The target is the protein-export chaperone SecB from Lachnospiraceae, or possibly one domain of it. The site centres on a strand running from Phe11 to Lys17 and the loop residues Ser18 and Met19. Other strands contribute Arg25 and Glu44 to Lys46, and a helix supplies Asn62, Leu65 and Asn66.

Target sequence: MRCEIEIQNTFDIQVKKSMNENRARVSLTLKVNAENKEAPFELEIKVVSDFKWEDMDENMVNSMLNVNAPALLLGYMRPIVSSITNSSALPVYNIPFINFKE

The binder is an antibody Fv, numbered sequentially along each chain. Its residues are labelled heavy or light, and unlabelled residues belong to the target.

Starting design: VH: EVKLHQSGAELVNPGASVKISCKAPGYTGIDLNFEWVKQRPGHGLEWIGEIDIETGETNYNEKFKDKATFTADTSSNTAYMQLSSLTSDDSAVYYCAKEGFRYWGQGTTVTVSS VL: DIELTQSPSSMYASLGERVTITCKASQDALLMVNWFQQKPGKSPKTLIYHASRLMDGVPSRFSGSGSGQDYSLIISSLEFEDMGIYYCLQTVIEESTFGGGTKLELK

The two are predicted to dock like this:
């Protein structure tokens, strides 16, 4: 009997806006199986980028930082996760579609 | 669980310097950032600044820019804060924190004698 | 910087009572708000991060809510061990700032 592997993941977003410039640092952290000691692997990946803007209204900046930036960072994260899991004896893990709009 | 261990209490003379350490033994996460906070009775909590222990990048609260100096030892996962030119206003409990203030150290009491 | 205004500054509540503590930011904090508890002589203990996410080991009677400039910490049914001072903090701006605290005492 083959056992099913249940993959648990948690995403954490950090936004840190500059005091003096129209710039922010956004990070997206993925934790896979961090709370499951029975899992075959544990993975933690953080992708960070700086974002800059000019003459954007506050609502557009907030939307960019809360939705667009995490979505972009997720796009960078996907091939990293796939490559790490695919090059090992572990099941391949592909990140599902994530909606950051809350 | 992340546990942060800070160096012990300090009793120092005015004008001296003190160096506080914060260590994350057994930390297996990838967050290399340490935060520093000052707490005084009647003054609440104040953010002093932060250091990325891998790159050495620091960010200081302007109020503390001439008071605090951050250093780090990446190999031991330890952050340091040196406080200089101590006065009675520097008597406080100092905390380190990690993972965006999700985990806190036990605090280091600094007492500047009169 | 972002100013955080906590309300109330202190309160009395009975065991089993629902307690709500509020934190108002001077500008949008983008959900980058933590809540922590501090008991006398002890270090801070984070309860809630990212506005509403519960730290491991924190009882489910604690919850956080809010968005934009308005955030709340809720204790659904107060227990004796919940006495202490509660703080909010924001991490959305490089210079993190803290609320003034809310002292919670039993009647």
């Amino acid at each position: 009997m083959r056992c099913e592997i249940e993959i648990q993941n948690t995403f954490d977003i950090q936004v840190k806006k500059s005091m003096n410039e129209n710039r922010a640092r956004v990070s997206l952290t993925l934790k896979v199986n961090a709370e499951n000691k029975e899992a075959p692997f544990e993975l933690e990946i953080k992708v960070v980028s700086d974002f800059k803007w000019e003459d954007m209204d506050e609502n557009m900046v907030n939307s960019m930082l809360n939705v667009n930036a995490p979505a972009l960072l997720l796009g960078y994260m996907r091939p990293i996760v796939s490559s790490i899991t695919n090059s090992s004896a572990l099941p391949v893990y592909n990140i599902p579609f994530i909606n950051f709009k809350e | 669980e992340v546990k942060l261990h800070q160096s012990g209490a300090e009793l120092v003379n005015p004008g001296a310097s003190v160096k506080i350490s914060c260590k994350a033994p057994g930390y297996t996460g990838i967050d290399l950032n340490f935060e520093w906070v000052k707490q005084r009775p009647g003054h609440g909590l104040e953010w002093i600044g932060e250091i990325d222990i891998e790159t050495g990048e620091t960010n200081y609260n302007e109020k503390f820019k001439d008071k605090a100096t951050f250093t780090a030892d990446t190999s031991s996962n330890t952050a340091y804060m040196q406080l200089s030119s101590l006065t009675s206003d520097d008597s406080a409990v100092y905390y380190c924190a990690k993972e965006g203030f999700r985990y806190w150290g036990q605090g280091t009491t600094v007492t500047v004698s009169s | 910087d972002i100013e955080l205004t906590q309300s109330p500054s202190s309160m009395y509540a009975s065991l089993g009572e629902r307690v709500t503590i509020t934190c108002k930011a001077s500008q949008d904090a983008l959900l980058m708000v933590n809540w922590f508890q501090q008991k006398p002589g002890k270090s801070p203990k984070t309860l809630i991060y990212h506005a509403s996410r519960l730290m491991d080991g924190v009882p489910s009677r604690f919850s956080g809510s809010g968005s934009g400039q308005d955030y709340s910490l809720i204790i659904s049914s107060l227990e004796f061990e919940d006495m202490g001072i509660y703080y909010c903090l924001q991490t959305v701006i490089e210079e993190s700032t803290f609320g003034g605290g809310t002292k919670l005492e039993l009647k």

Nothing here is measured: every structure and binding effect is a computational prediction. Each candidate is built on, and compared with, the best design so far, called the template.

The first candidate changes light methionine 32, which rests against Ile13 and Gln14, to arginine. Where this substitution is made, predicted affinity slips. The arginine hydrogen-bonds to Asn66, but the pose shifts, and light Arg53 loses Phe11 and Asp12 while heavy Glu50 loses Lys16. The long cation seems to draw the binder toward the helix at the strand's expense.

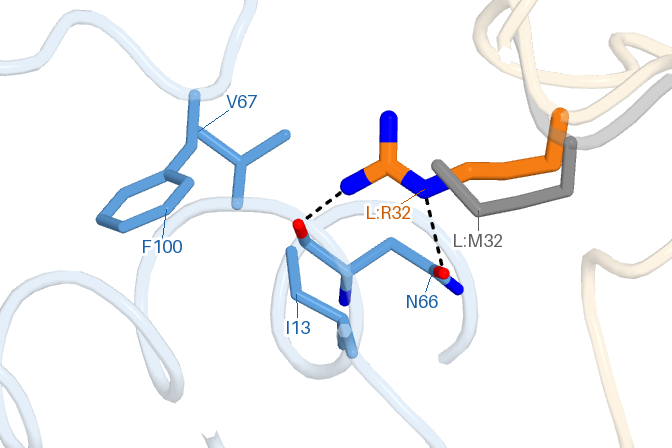
Light methionine 32 to arginine near Ile13 and Asn66, with the old binder laid onto the new pose, the old side chain gray, the new orange and target residues blue. Only one of the repeated predictions is pictured each time, with dashes for its possible hydrogen bonds; some don't hold up in repeat predictions, and the text doesn't count them.

Heavy aspartate 31, which forms a salt bridge with Lys46, next becomes tryptophan. Due to this substitution, the modelled interaction is severely undermined. No reliable pose emerges, so the cause is uncertain, though a bulky ring cannot replace the charge pair and may not fit.

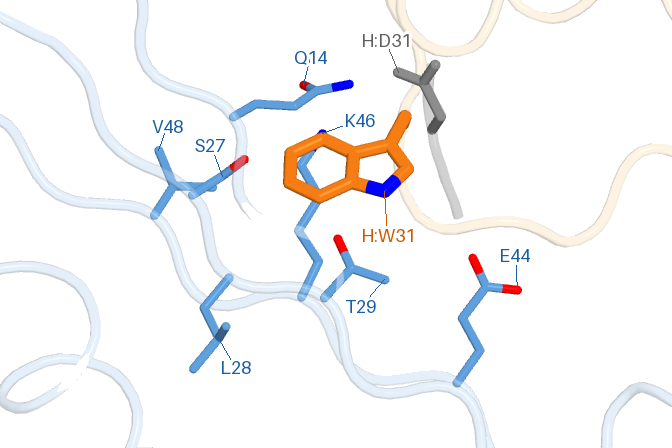
Heavy aspartate 31 to tryptophan, laid onto the earlier pose near Glu44 and Lys46.

Heavy isoleucine 30 lies against Glu44, Ile45 and Lys46. Heavy isoleucine 30 to valine: a better binder by prediction, and the new template. Valine keeps touching Glu44 and Lys46, and its backbone hydrogen-bonds to Glu44. One carbon fewer may let the loop settle closer.

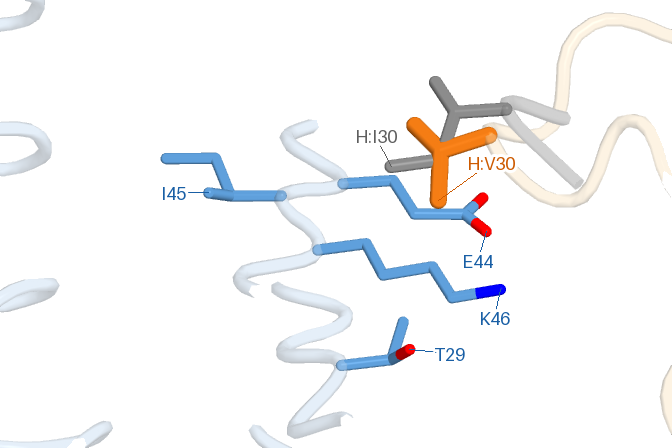
Heavy isoleucine 30 to valine beside Glu44, Ile45 and Lys46.

Light methionine 32 now touches Ile13, Gln14 and Val15. It is its replacement by glutamine that is examined here: predicted binding improves, and the substitution is kept. Glutamine lies along Gln14 and Val15 and hydrogen-bonds to the Val15 backbone. A neutral amide of about methionine's length can apparently satisfy the strand without the displacement seen with arginine.

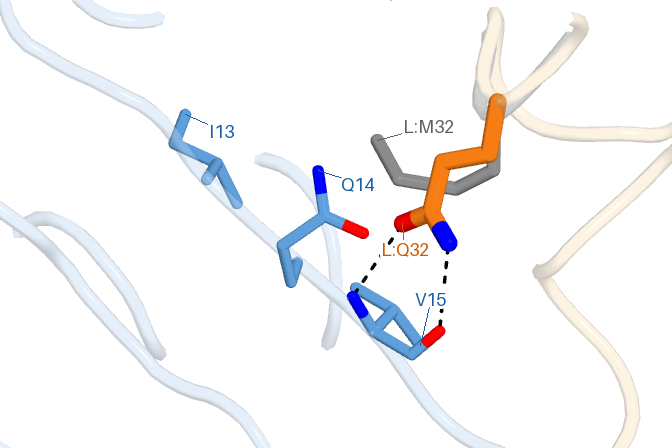
Light methionine 32 to glutamine beside Ile13, Gln14 and Val15.

Light valine 92, which touches Val15 and pairs backbone to backbone with Lys17, becomes phenylalanine. Owing to this substitution the modelled complex is neither stronger nor weaker, and the template stands. The ring adds packing against Lys17 and Leu65 and retains the backbone bond, but the extra contact brings no evident benefit.

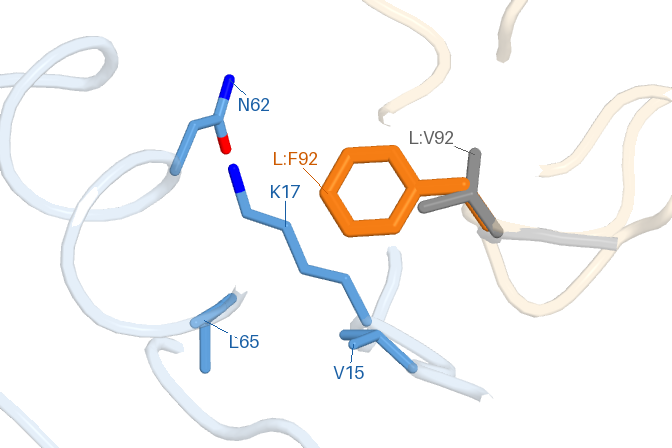
Light valine 92 to phenylalanine among Val15, Lys17, Asn62 and Leu65.

Heavy glutamate 57, the salt-bridge partner of Arg25, becomes proline. Where this substitution is made, predicted affinity is preserved, and the template is unchanged. Proline makes no lasting target contact, so the bridge appears dispensable, as solvent-exposed charge pairs often are.

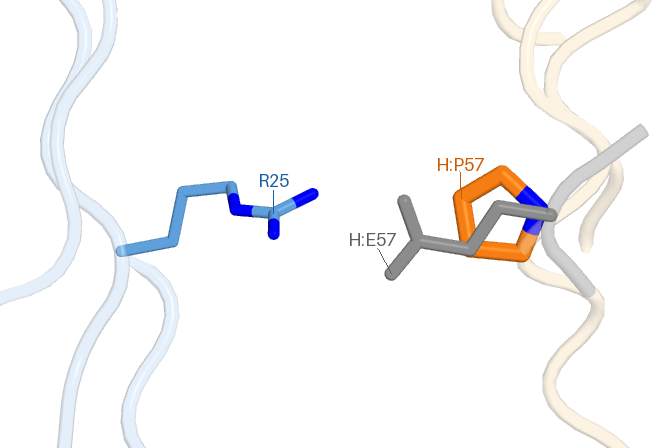
Heavy glutamate 57 to proline near Arg25.

Light valine 92, still against Val15 and bonded to Lys17, is changed to glutamine. Due to this substitution, the computed interaction is undermined. The backbone bond survives, and heavy Glu35 and Glu50 gain salt bridges to Lys16, but packing moves from Val15 to Lys17. Nonpolar cover over Val15 may matter more than those bridges.

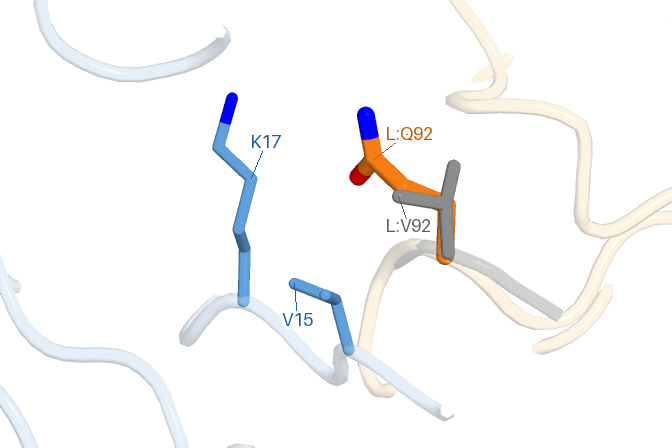
Light valine 92 to glutamine beside Val15 and Lys17.

Heavy glutamate 99 sits near the like-charged Glu44. Heavy glutamate 99 to lysine: no change in predicted binding, and none to the template. The lysine only grazes Glu44 and forms no salt bridge, suggesting that these charges interact too loosely to count.

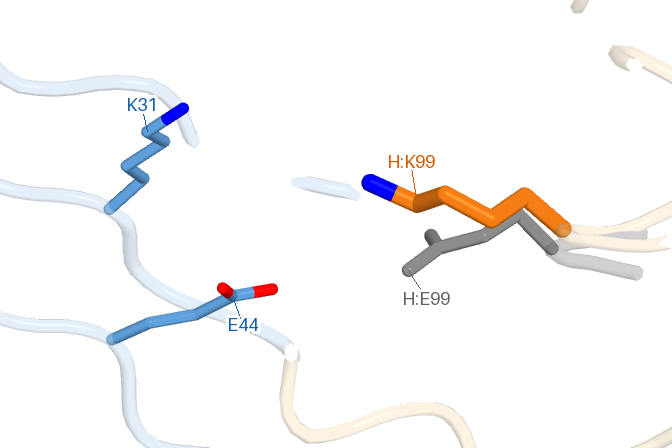
Heavy glutamate 99 to lysine near Lys31 and Glu44.

The next candidate combines heavy aspartate 52 to asparagine, at a position without steady target contact, and light glutamate 95 to proline, at one resting on Met19. It is the pair that is assessed: predicted binding worsens. Neither new residue holds the target. Light Glu94 gains a salt bridge to Lys16 but loses its backbone bond to Lys17 and its packing on Lys16 and Ser18. Proline may distort this loop, although neither substitution is tested alone.

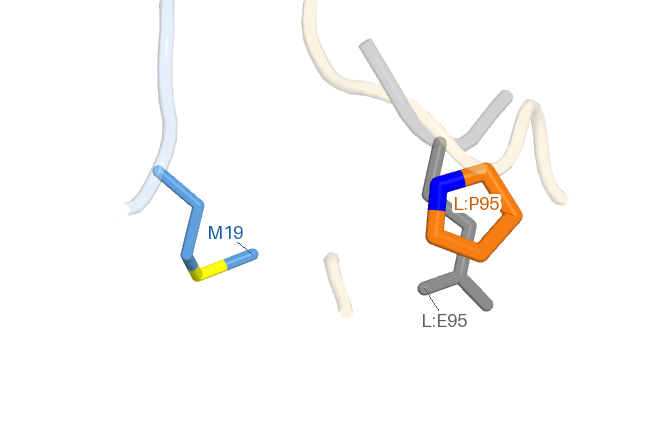
Light glutamate 95 to proline near Met19.

Light histidine 50, which brushes Asp12 and Ile13, becomes glycine, while light aspartate 56, near the like-charged Glu35, becomes serine. Owing to these substitutions the modelled complex changes little, and neither is retained. Glycine leaves the target, serine scarcely reaches Glu35, and the light Thr91 backbone gains a hydrogen bond to Lys16. Both positions look peripheral, unless their effects cancel.

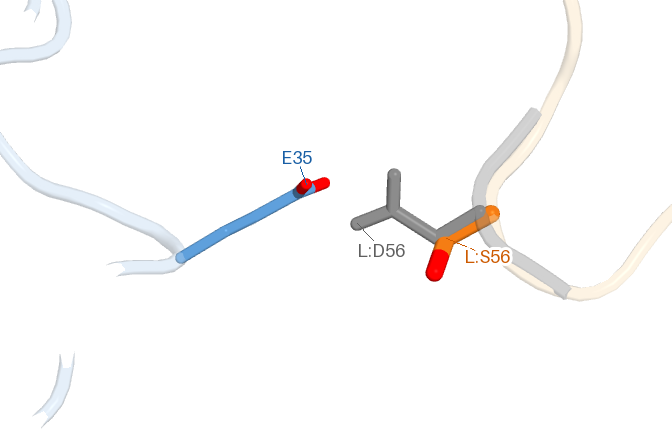
Light aspartate 56 to serine near Glu35.

Heavy glutamate 57, paired with Arg25, is shortened to aspartate, and light aspartate 28, in faint contact with Asn62, becomes glutamine. Where both substitutions are made, predicted affinity is preserved, and the template stays. The Arg25 bridge again disappears without apparent cost, and the glutamine's new hydrogen bond to Asn59 brings no net gain.

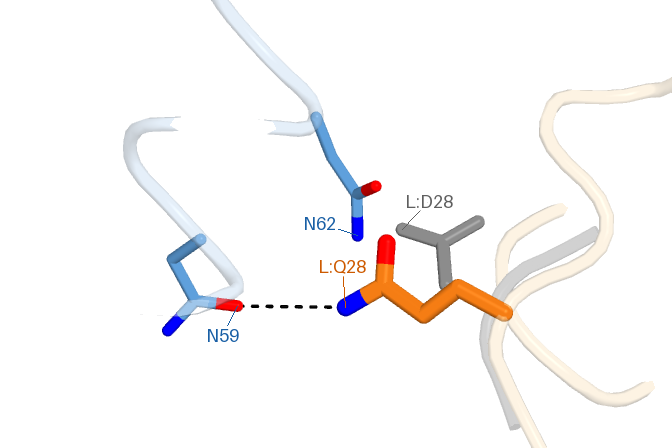
Light aspartate 28 to glutamine near Asn59 and Asn62.

Heavy valine 30, against Glu44 and Lys46, becomes leucine, and light leucine 30, against Val15 and Asn62, becomes glutamate. Due to this pair, the predicted interaction is badly undermined. No dependable pose is found. Leucine may crowd a spot that prefers valine to isoleucine, or glutamate may bury a charge beside Val15; the two cannot be separated.

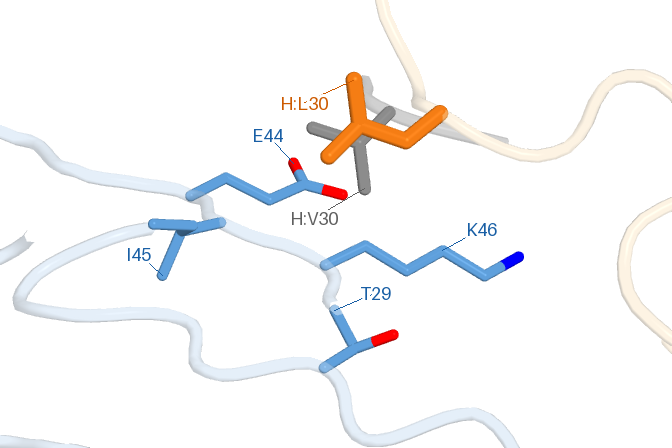
Heavy valine 30 to leucine near Glu44, Ile45 and Lys46.

Light valine 92 contacts Val15 and Lys17, and light isoleucine 93 lies on Lys17 and Met19. Both to phenylalanine: a better binder by prediction, which becomes the template. The first ring covers Val15 and Lys17, the second Lys17 and Met19, and light Glu94 now packs against Lys17 too. Aromatic faces suit the long aliphatic stretches of lysine and methionine. Since light Phe92 alone was neutral, the gain probably comes from light Phe93 or from the rings together.

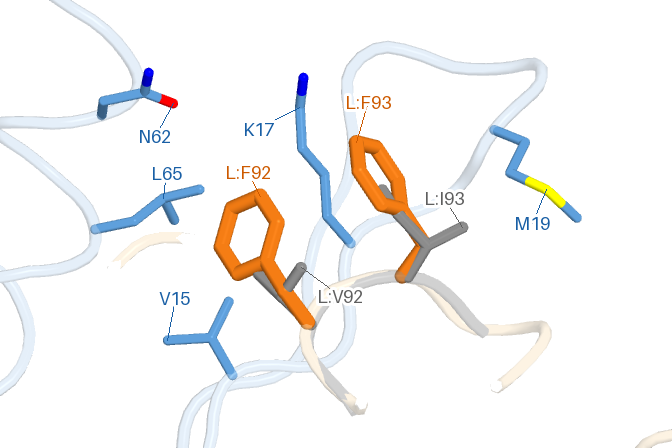
Light valine 92 and light isoleucine 93 to phenylalanine beside Val15, Lys17 and Met19.

Heavy asparagine 33 has no steady target contact. It is its conversion to glutamate that is considered next: predicted binding holds, and the template is left as it is. The glutamate also stays clear of the target. Heavy Glu50 regains its bridge to Lys16, to no visible advantage.

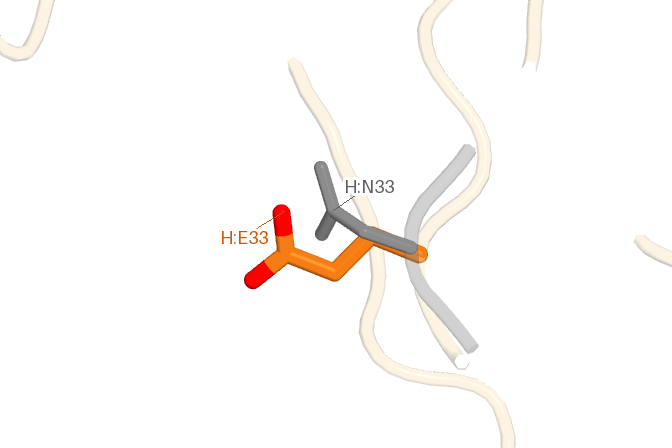
Heavy asparagine 33 to glutamate, with no target residue close enough to draw.

Light leucine 30, against Asn62 and Asn66, becomes proline, and light phenylalanine 92, over Val15 and Lys17, becomes glutamate. Owing to these substitutions, the modelled complex weakens. Proline touches only Asn62. Glutamate keeps Val15 and the backbone bond and hydrogen-bonds to Asn66, but neither it nor light Glu94 packs against Lys17. Lost packing plausibly outweighs the polar gains, though either substitution could be responsible.

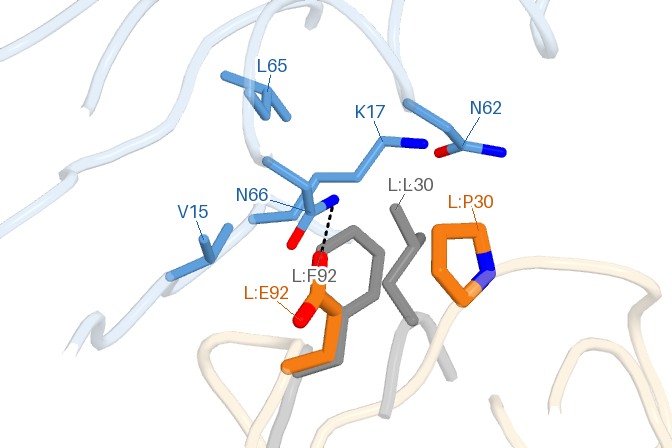
Light leucine 30 to proline and light phenylalanine 92 to glutamate near Val15, Lys17, Asn62 and Asn66.

Light phenylalanine 92, covering Val15 and Lys17, is changed on its own to leucine. Where this substitution is made, predicted affinity slips. Leucine keeps the same partners, but light Leu30 loses Asn66 and light Glu94 loses its packing on Lys16 and Lys17. In this template the ring may help position its neighbours.

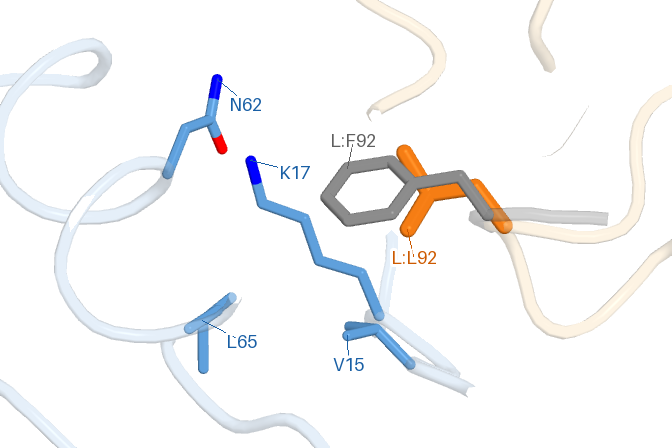
Light phenylalanine 92 to leucine among Val15, Lys17, Asn62 and Leu65.

The best design overall carries heavy Val30 and light Gln32, Phe92 and Phe93. It is predicted to bind far better than the starting design, with moderate confidence in the modelled interface.

Final design: VH: EVKLHQSGAELVNPGASVKISCKAPGYTGVDLNFEWVKQRPGHGLEWIGEIDIETGETNYNEKFKDKATFTADTSSNTAYMQLSSLTSDDSAVYYCAKEGFRYWGQGTTVTVSS VL: DIELTQSPSSMYASLGERVTITCKASQDALLQVNWFQQKPGKSPKTLIYHASRLMDGVPSRFSGSGSGQDYSLIISSLEFEDMGIYYCLQTFFEESTFGGGTKLELK

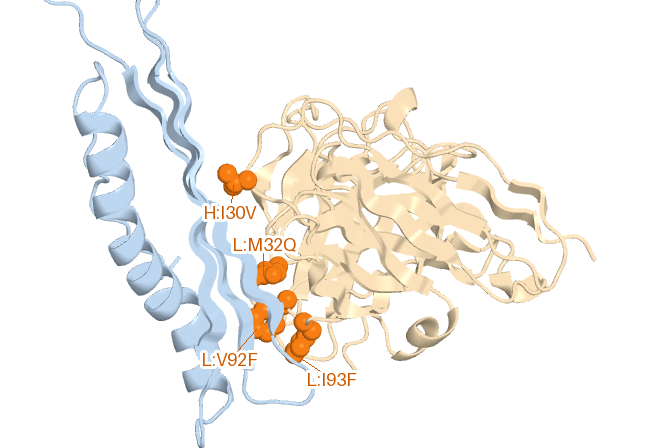
The final complex, with the target pale blue, the binder pale orange and side chains that differ from the start as orange spheres.

The predictions favor a binder that follows the strand and loop from Phe11 to Met19. That means a neutral amide at light 32 for the Val15 backbone, aromatic rings at light 92 and 93 together over Val15, Lys17 and Met19, and backbone pairing of light 92 and 94 with Lys17. Light Arg53 at Phe11 and Asp12, heavy Arg102 at Asp12 and light Leu30 on the helix persist, though none is tested alone. Across Glu44 and Lys46, the models favor a small branched residue at heavy 30 and keeping aspartate at heavy 31.

They disfavor arginine at light 32, tryptophan at heavy 31, and polar residues or leucine at light 92. Proline at light 30 or 95, glutamate at light 30 and leucine at heavy 30 are suspect, but only from paired substitutions. Adjusting charges at heavy 33, 57 and 99 or light 56 offers little predicted gain.